# Antibody substitutions against a Desulfovibrio copper chaperone

The surface this antibody Fv covers on its target, a Desulfovibrio copper chaperone, spans a histidine-bearing loop, the adjoining helix and a stretch near the C-terminus. Every binding effect described here comes from computed structures, and neither structures nor outcomes are measured in a laboratory.

Target: MKKLNVTGMHCGRCKAAVEEAAGKVPGVRSPVADPAAGLLSYEESAPVDREELKKAIQDTGFDVE

Starting design: VH: QVQLVQSGAEVKKPGASVKVSCKAFGYTFTDHKIHWVRQAPGQGLEWVGWIAPKNGETNYAQKFQGRVTMTRDTSISTAYMELSRLRSDDTAVYYCARKNKYYLALDIWGQGTMVTVSS VL: DIQMTQSPSSVSASVGDRVTIACRASESIYPLLNWYQQRPGKAPQLLILAADFLESGVPSRFSGSGSGTDFTLTINSLQPEDFATYYCQQAFRRSPTFGGGTKLEIK

The predicted pose of the binder on its target:
């Protein structure tokens, strides 16, 4: 289980947008965003390029740290 | 109280540059991106770009790439937008606006800075 | 860039009327759509975020709806102070974009 800090998620619909963006990155499996905690959790089906994942989320209006 | 205060109006000739300032009050400046949005007379809102004050990261609208530079000075909680090689169609009110830390919206806007470009 | 199309470009209505303003995105933006109000000579102000969440202090006569590509702003009982231009703005991408605006004129 890997975690990434993501801010700007206000509601459940924001959660879905982050999860979809993350899910497009090769190797990301079962992405789950938690708006209250400001976290994205995910499993790896193959080694995930962390910079690619950050970019995928940063291409949305959400911030990654 | 939370506010953004912008520098005064500017009159410039074509080919010149302008630098507009935006000073933040009443909140932690480095916690919030600053967006720049312009509005030509009688026209709608046009996004110019944003800066993240914490690390200086910027993102510019494609239309302004190569002509706009956004900077900040965290010691005085101030963001700047510089637009170069000015043209008459750059005449507009330039707003700075704060992105809320927790949601994707511009919750605080400066009063605007009129930039007039005329020959 | 995501194109945002507002309609109508202007509307004229009477106090007490119900007014609906439309905003369409060129691709899905989920509910990540904001509405701003700009009164004459003033800076824009945040009105609605995430399609249907009213900003603090916004009167309940304002409401928003939509998801995907089609969004609406509704004013259920128009008041004189609602004379303004209304802008939608997508917040889904790093590079947000605004609709062209709808000018509301009160008779």
């Amino acid at each position: 289980m890997k975690k990434l800090n993501v801010t700007g998620m206000h509601c459940g619909r924001c959660k879905a947008a982050v999860e979809e963006a993350a899910g497009k990155v090769p190797g990301v499996r079962s992405p789950v965003a938690d708006p209250a905690a400001g976290l994205l959790s995910y499993e790896e089906s193959a080694p995930v390029d962390r910079e690619e994942l950050k970019k995928a989320i940063q291409d949305t209006g959400f911030d990654v740290e | 109280q939370v506010q953004l205060v912008q520098s005064g109006a500017e009159v410039k000739k074509p080919g010149a540059s302008v630098k507009v300032s935006c000073k933040a009050f009443g909140y932690t400046f480095t916690d919030h991106k600053i967006h720049w949005v312009r509005q030509a007379p009688g026209q709608g809102l046009e996004w110019v770009g944003w800066i993240a004050p914490k690390n200086g990261e910027t993102n510019y609208a494609q239309k302004f790439q190569g002509r706009v530079t956004m900077t900040r000075d965290t010691s005085i909680s101030t963001a700047y937008m510089e637009l170069s090689r000015l043209r008459s169609d750059d005449t507009a009110v330039y707003y700075c606006a704060r992105k809320n830390k927790y949601y994707l919206a511009l919750d605080i806007w400066g009063q605007g800075t009129m930039v007039t470009v005329s020959s | 860039d995501i194109q945002m199309t507002q309609s109508p470009s202007s509307v004229s209505a009477s106090v007490g009327d119900r007014v609906t303003i439309a905003c369409r995105a060129s691709e899905s933006i989920y509910p990540l759509l904001n509405w701003y109000q700009q009164r004459p000579g003033k800076a824009p102000q945040l009105l609605i975020l995430a399609a249907d969440f009213l900003e603090s202090g916004v009167p309940s006569r304002f409401s928003g709806s939509g998801s995907g590509t089609d969004f609406t702003l509704t004013i259920n009982s128009l008041q004189p102070e609602d004379f303004a231009t209304y802008y939608c703005q997508q917040a889904f991408r790093r590079s947000p974009t605004f609709g062209g605006g709808t000018k509301l004129e009160i008779k």

Numbering is sequential along each chain, and antibody residues are marked heavy or light. Each variant is compared with the parent sequence, the best design so far.

## Heavy Y102D + light R93Y

Problem: What do aspartate in CDR-H3 and tyrosine in CDR-L3 do together?

Solution: Computed binding goes down. Neither design docks reliably, so contacts cannot explain the loss.

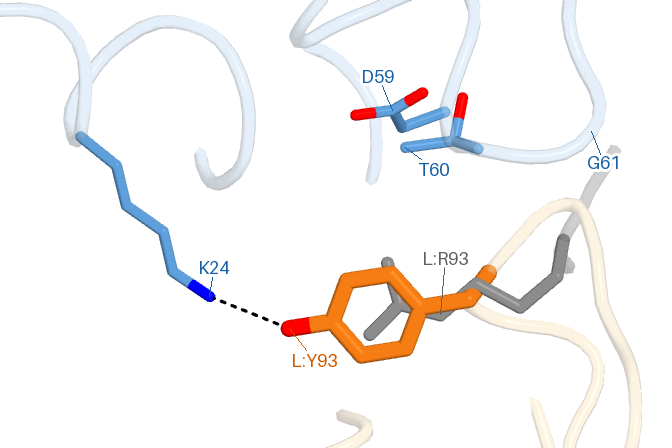
Light R93Y near target Lys24, Asp59 and Thr60, with the old side chain gray, the new orange and target residues blue. Each close-up shows one of several predicted models, with close polar atoms joined by dashes; the text follows the consensus of the predictions, so the two can differ.

## Light F92M

Problem: How does flexible methionine compare with phenylalanine in CDR-L3?

Solution: It is predicted to be harmful. With both placements uncertain, the cause is unclear. The starting design remains the parent sequence.

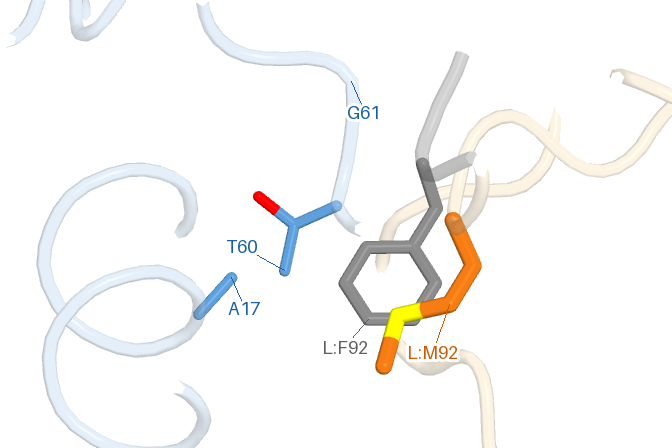
Light F92M beside target Ala17, Thr60 and Gly61.

## Light Y30H

Problem: What happens when histidine replaces tyrosine in CDR-L1?

Solution: Computed binding goes up, and this variant becomes the parent sequence. The previously uncertain complex now has a defined arrangement: light His30 rests against target Ala16 and Ala17 and hydrogen-bonds to Glu20. The smaller ring may fit this helix better while offering its acid a partner.

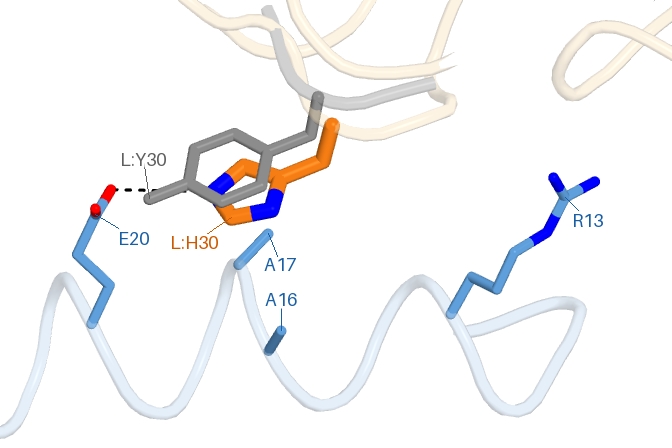
Light Y30H with target Arg13, Ala16, Ala17 and Glu20.

## Heavy Y102F

Problem: Does removing this CDR-H3 hydroxyl matter?

Solution: Predicted binding is essentially unchanged, and tyrosine stays. It only grazes target Gly8 and His10, while phenylalanine brushes those and Met9. The hydroxyl seems to contribute little.

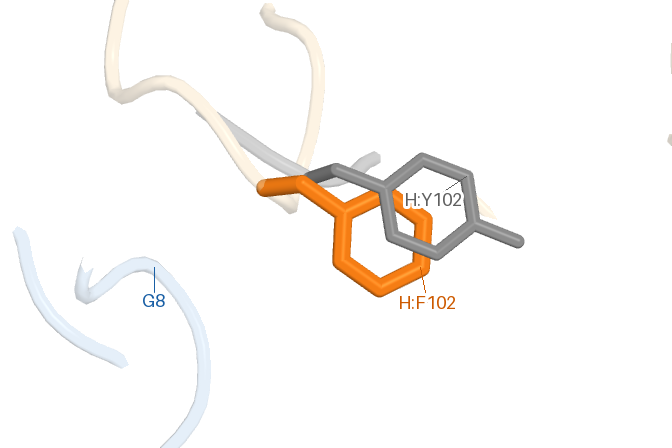
Heavy Y102F near target Gly8.

## Light R94L

Problem: How does leucine fare in place of this CDR-L3 arginine?

Solution: It brings a large predicted loss. Light Arg94 lies against target Gln58 and Asp59, hydrogen-bonds to the Gln58 backbone, and pairs its own backbone with those of Asp59 and Thr60. With leucine, docking becomes uncertain, perhaps because a greasy side chain suits this polar patch poorly.

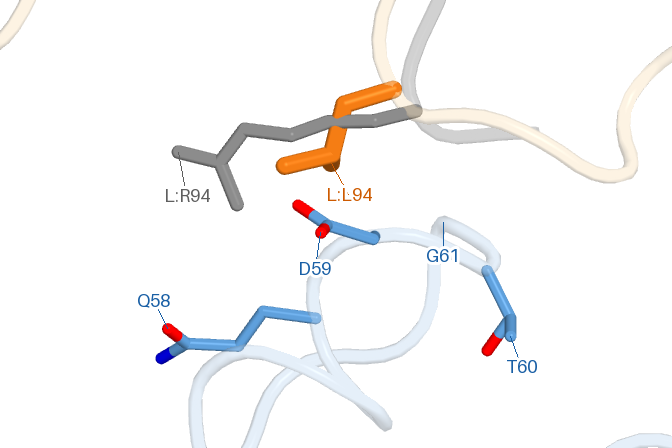
Light R94L beside target Gln58, Asp59 and Thr60.

## Heavy Y102Q + L104N

Problem: What follows from placing two amides in CDR-H3?

Solution: Computed binding drops sharply, leaving no dependable placement. Heavy Tyr102 only skims the target, whereas heavy Leu104 nestles against target Gly8, Gly61 and Phe62. Losing that packing is a plausible cause, though this pair cannot separate the effects.

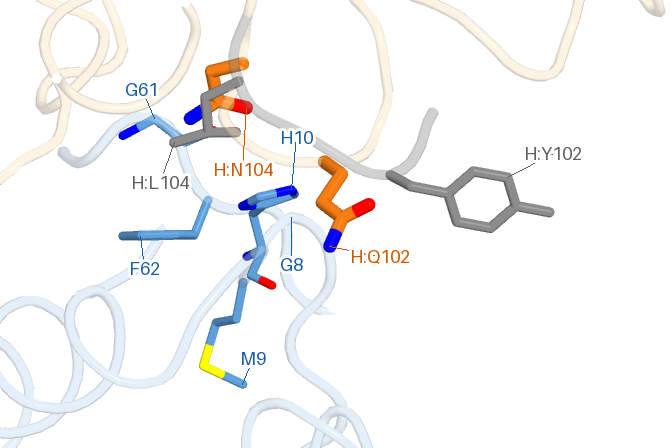
Heavy Y102Q + L104N overlaid on the parent's pose, near target Gly8, His10, Gly61 and Phe62.

## Light L49G + A50I

Problem: What if a framework leucine shrinks while its CDR-L2 neighbor grows?

Solution: The pair is computed to be unfavorable. In the parent sequence, light Leu49 touches target His10, and light Ala50 makes a backbone hydrogen bond to target Arg13. The variant cannot be placed reliably; lost packing or added crowding could be responsible.

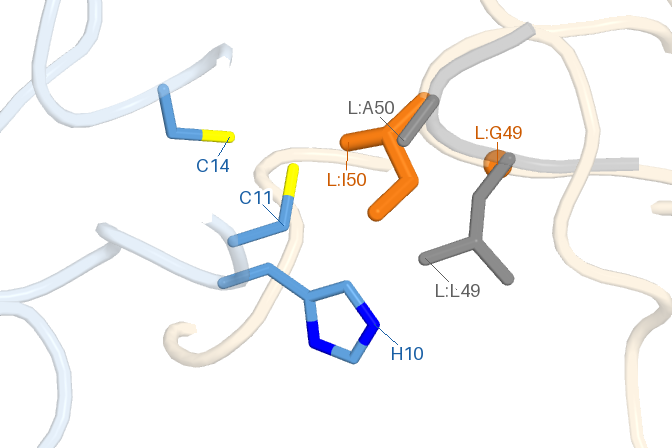
Light L49G + A50I with target His10, Cys11 and Cys14.

## Heavy Y102Q

Problem: What does this CDR-H3 glutamine do alone?

Solution: It is predicted to be harmless, but is not carried forward. Like tyrosine, it makes only glancing contact with target Gly8 and His10. That points toward heavy L104N as the source of the earlier pair's loss.

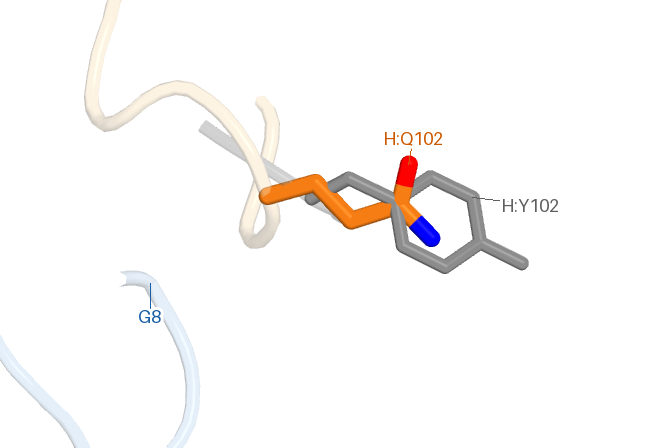
Heavy Y102Q near target Gly8.

## Light R94N

Problem: How does asparagine compare with arginine in CDR-L3?

Solution: It gives a predicted gain and joins the parent sequence. The hydrogen bonds to target Gln58, Asp59 and Thr60 persist, as does packing against Asp59, while packing against Gln58 disappears. A compact polar residue may support this backbone pairing more comfortably, although no new contact explains the gain.

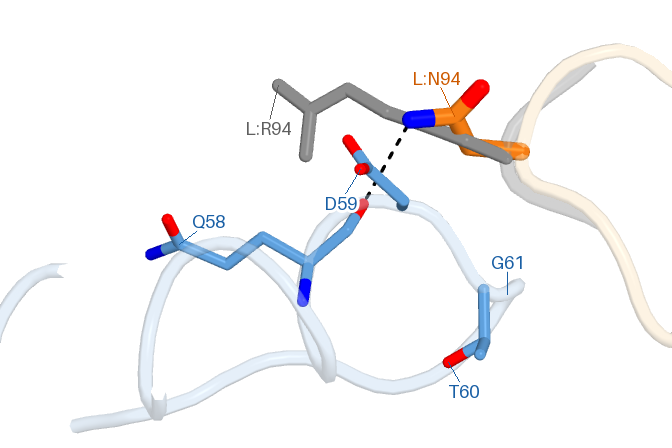
Light R94N beside target Gln58, Asp59 and Thr60.

## Light F92M in the current parent sequence

Problem: How does this methionine fare alongside light His30 and Asn94?

Solution: It is predicted to diminish binding greatly. Light Phe92 leans on target Ala17 and forms a backbone-to-backbone hydrogen bond with Gly61, whereas the variant has no clear placement. The rigid ring may brace CDR-L3, which would fit both methionine results.

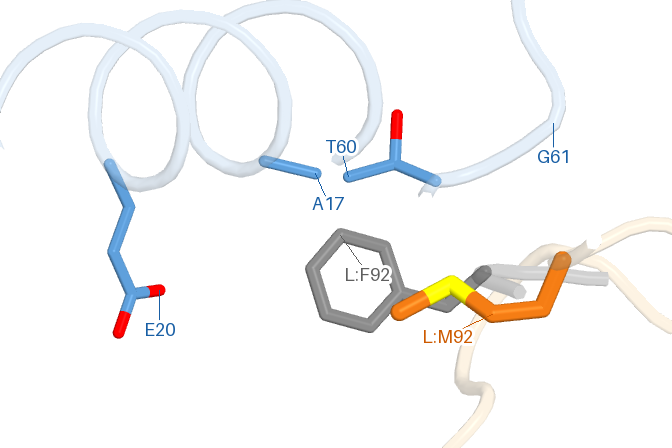
Light F92M with target Ala17, Glu20 and Gly61.

## Heavy K99Q

Problem: What happens when this CDR-H3 lysine becomes neutral glutamine?

Solution: Computed binding falls steeply, and docking becomes unreliable. Heavy Lys99 hydrogen-bonds to the backbone of target Gly61. Glutamine can also donate hydrogen bonds, but may lack the necessary reach or charge.

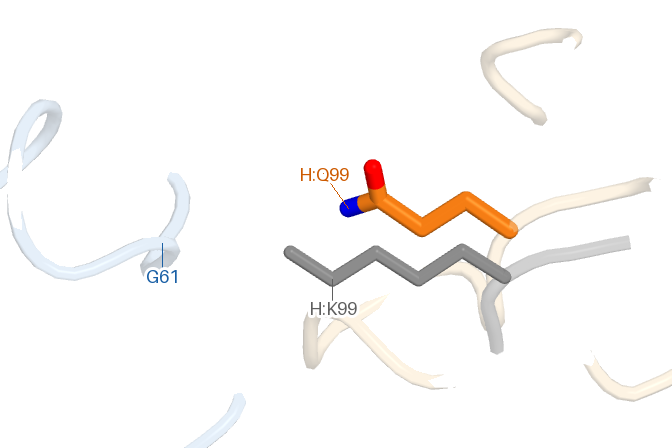
Heavy K99Q near target Gly61.

## Heavy L104N

Problem: What does this CDR-H3 asparagine do by itself?

Solution: It is computed to be strongly unfavorable. Leucine's contacts with target Gly8, Gly61 and Phe62 give way to an uncertain complex. Asparagine is similar in size but polar, suggesting that this patch favors hydrophobic packing.

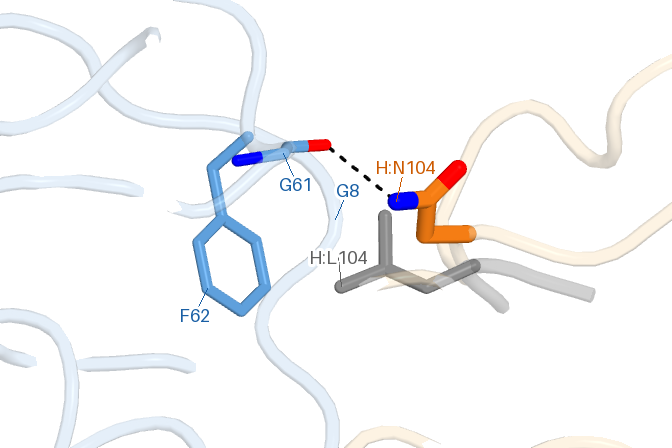
Heavy L104N with target Gly8, Gly61 and Phe62.

## Heavy L104I + light D52G

Problem: What comes of pairing isoleucine in CDR-H3 with glycine in CDR-L2?

Solution: The result is a predicted loss. Isoleucine keeps leucine's target partners, and heavy Lys101 gains contact with target Thr7. However, light Asp52's salt bridge to target Arg13 vanishes, and glycine makes no lasting contact. The missing bridge is the likelier cause, though neither substitution is tested alone.

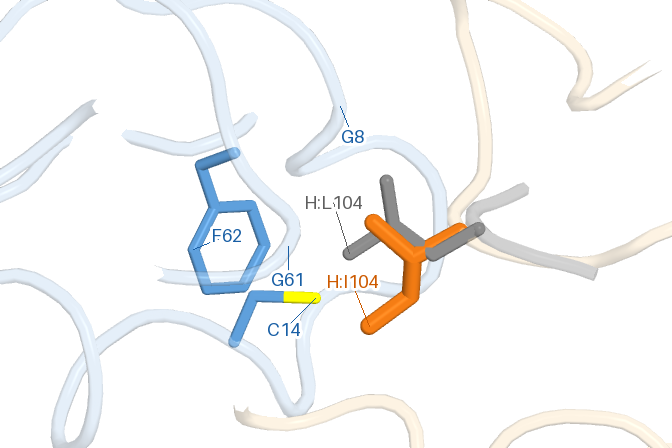
Heavy L104I with target Gly8, Cys14, Gly61 and Phe62.

## Light P31F + L32I

Problem: How does CDR-L1 respond to phenylalanine and isoleucine side by side?

Solution: Computed binding goes far down. Light Pro31 sits against target Arg13, and light Leu32 against target Cys14 and Phe62, but the variant has no trustworthy placement. Extra bulk or altered branching could spoil the fit.

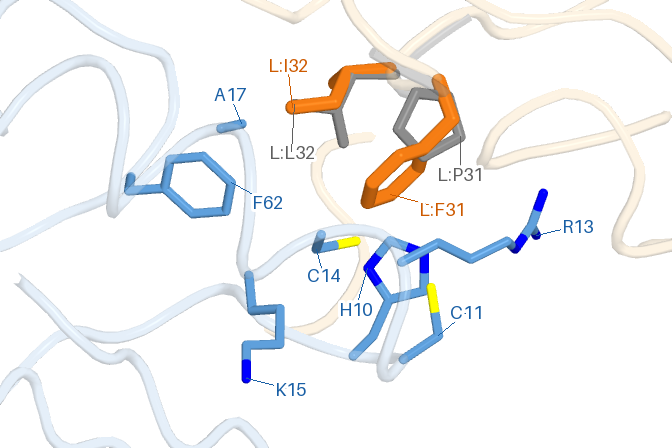
Light P31F + L32I overlaid on the parent's pose, near target Arg13, Cys14 and Phe62.

## Heavy K101R + Y103N

Problem: What do arginine and asparagine do together in CDR-H3?

Solution: They are predicted to boost binding, and both are kept. Heavy Lys101 only brushes target Thr7, Gly8 and Asp63, whereas arginine rests on Thr7 and forms a salt bridge with Asp63. Heavy Asn103 retains tyrosine's contact with target His10. Arginine's longer reach toward the acid may explain the gain, but its share is not isolated.

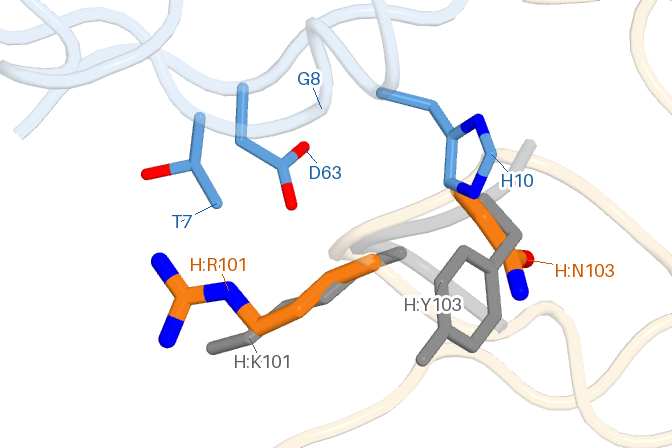
Heavy K101R + Y103N with target Thr7, His10 and Asp63.

## Light P31V + N94K

Problem: What if valine enters CDR-L1 and lysine enters CDR-L3?

Solution: The pair is predicted to be helpful and is adopted. Light Val31 touches target Arg13, as proline does. Light Lys94 loses asparagine's hydrogen bond to target Gln58 but keeps the Asp59 packing and the backbone pairing with Asp59 and Thr60. Positive charge near Asp59 might help, though the contacts do not settle which substitution matters.

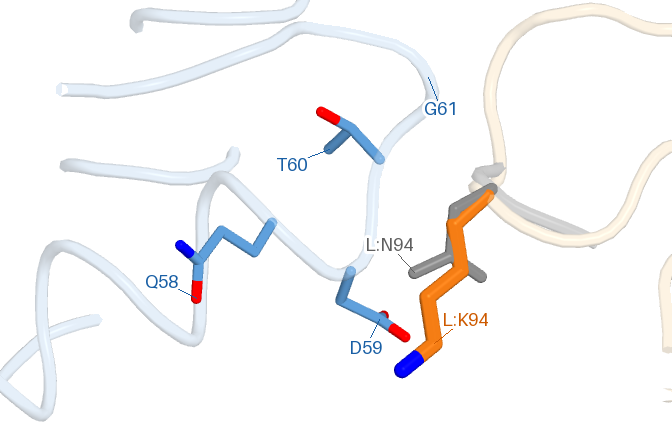
Light N94K beside target Gln58, Asp59 and Thr60.

## What this target wants

The best design combines heavy K101R + Y103N with light Y30H + P31V + R94K. Its predicted binding is far better than the starting design's, and its interface is modelled with confidence.

Final design: VH: QVQLVQSGAEVKKPGASVKVSCKAFGYTFTDHKIHWVRQAPGQGLEWVGWIAPKNGETNYAQKFQGRVTMTRDTSISTAYMELSRLRSDDTAVYYCARKNRYNLALDIWGQGTMVTVSS VL: DIQMTQSPSSVSASVGDRVTIACRASESIHVLLNWYQQRPGKAPQLLILAADFLESGVPSRFSGSGSGTDFTLTINSLQPEDFATYYCQQAFRKSPTFGGGTKLEIK

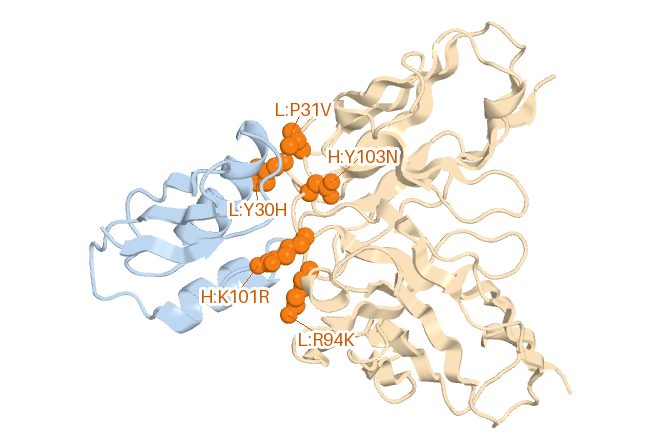
The final complex, with the target pale blue, the antibody pale orange and side chains that differ from the start as orange spheres.

The predictions favor nonpolar packing from heavy Leu104 and light Leu32 against target Phe62, and an aromatic ring at light 92 against target Ala17. They also favor hydrogen bonds to the target backbone from Asp59 to Gly61, supplied by heavy Lys99 and the backbone of light 92 and 94. Light 94 fares best with a polar side chain, such as asparagine or lysine.

Around these contacts, the favored residues complement the target's charges: light His30 meets target Glu20, light Asp52 meets target Arg13, and heavy Arg101 bridges to target Asp63 and Glu65. Heavy 102 is more permissive, accepting phenylalanine or glutamine.

The predictions argue against asparagine at heavy 104, glutamine at heavy 99, methionine at light 92 and leucine at light 94. Glycine at light 49 or 52 and a bulky ring at light 31 also look risky, although that evidence comes only from paired substitutions.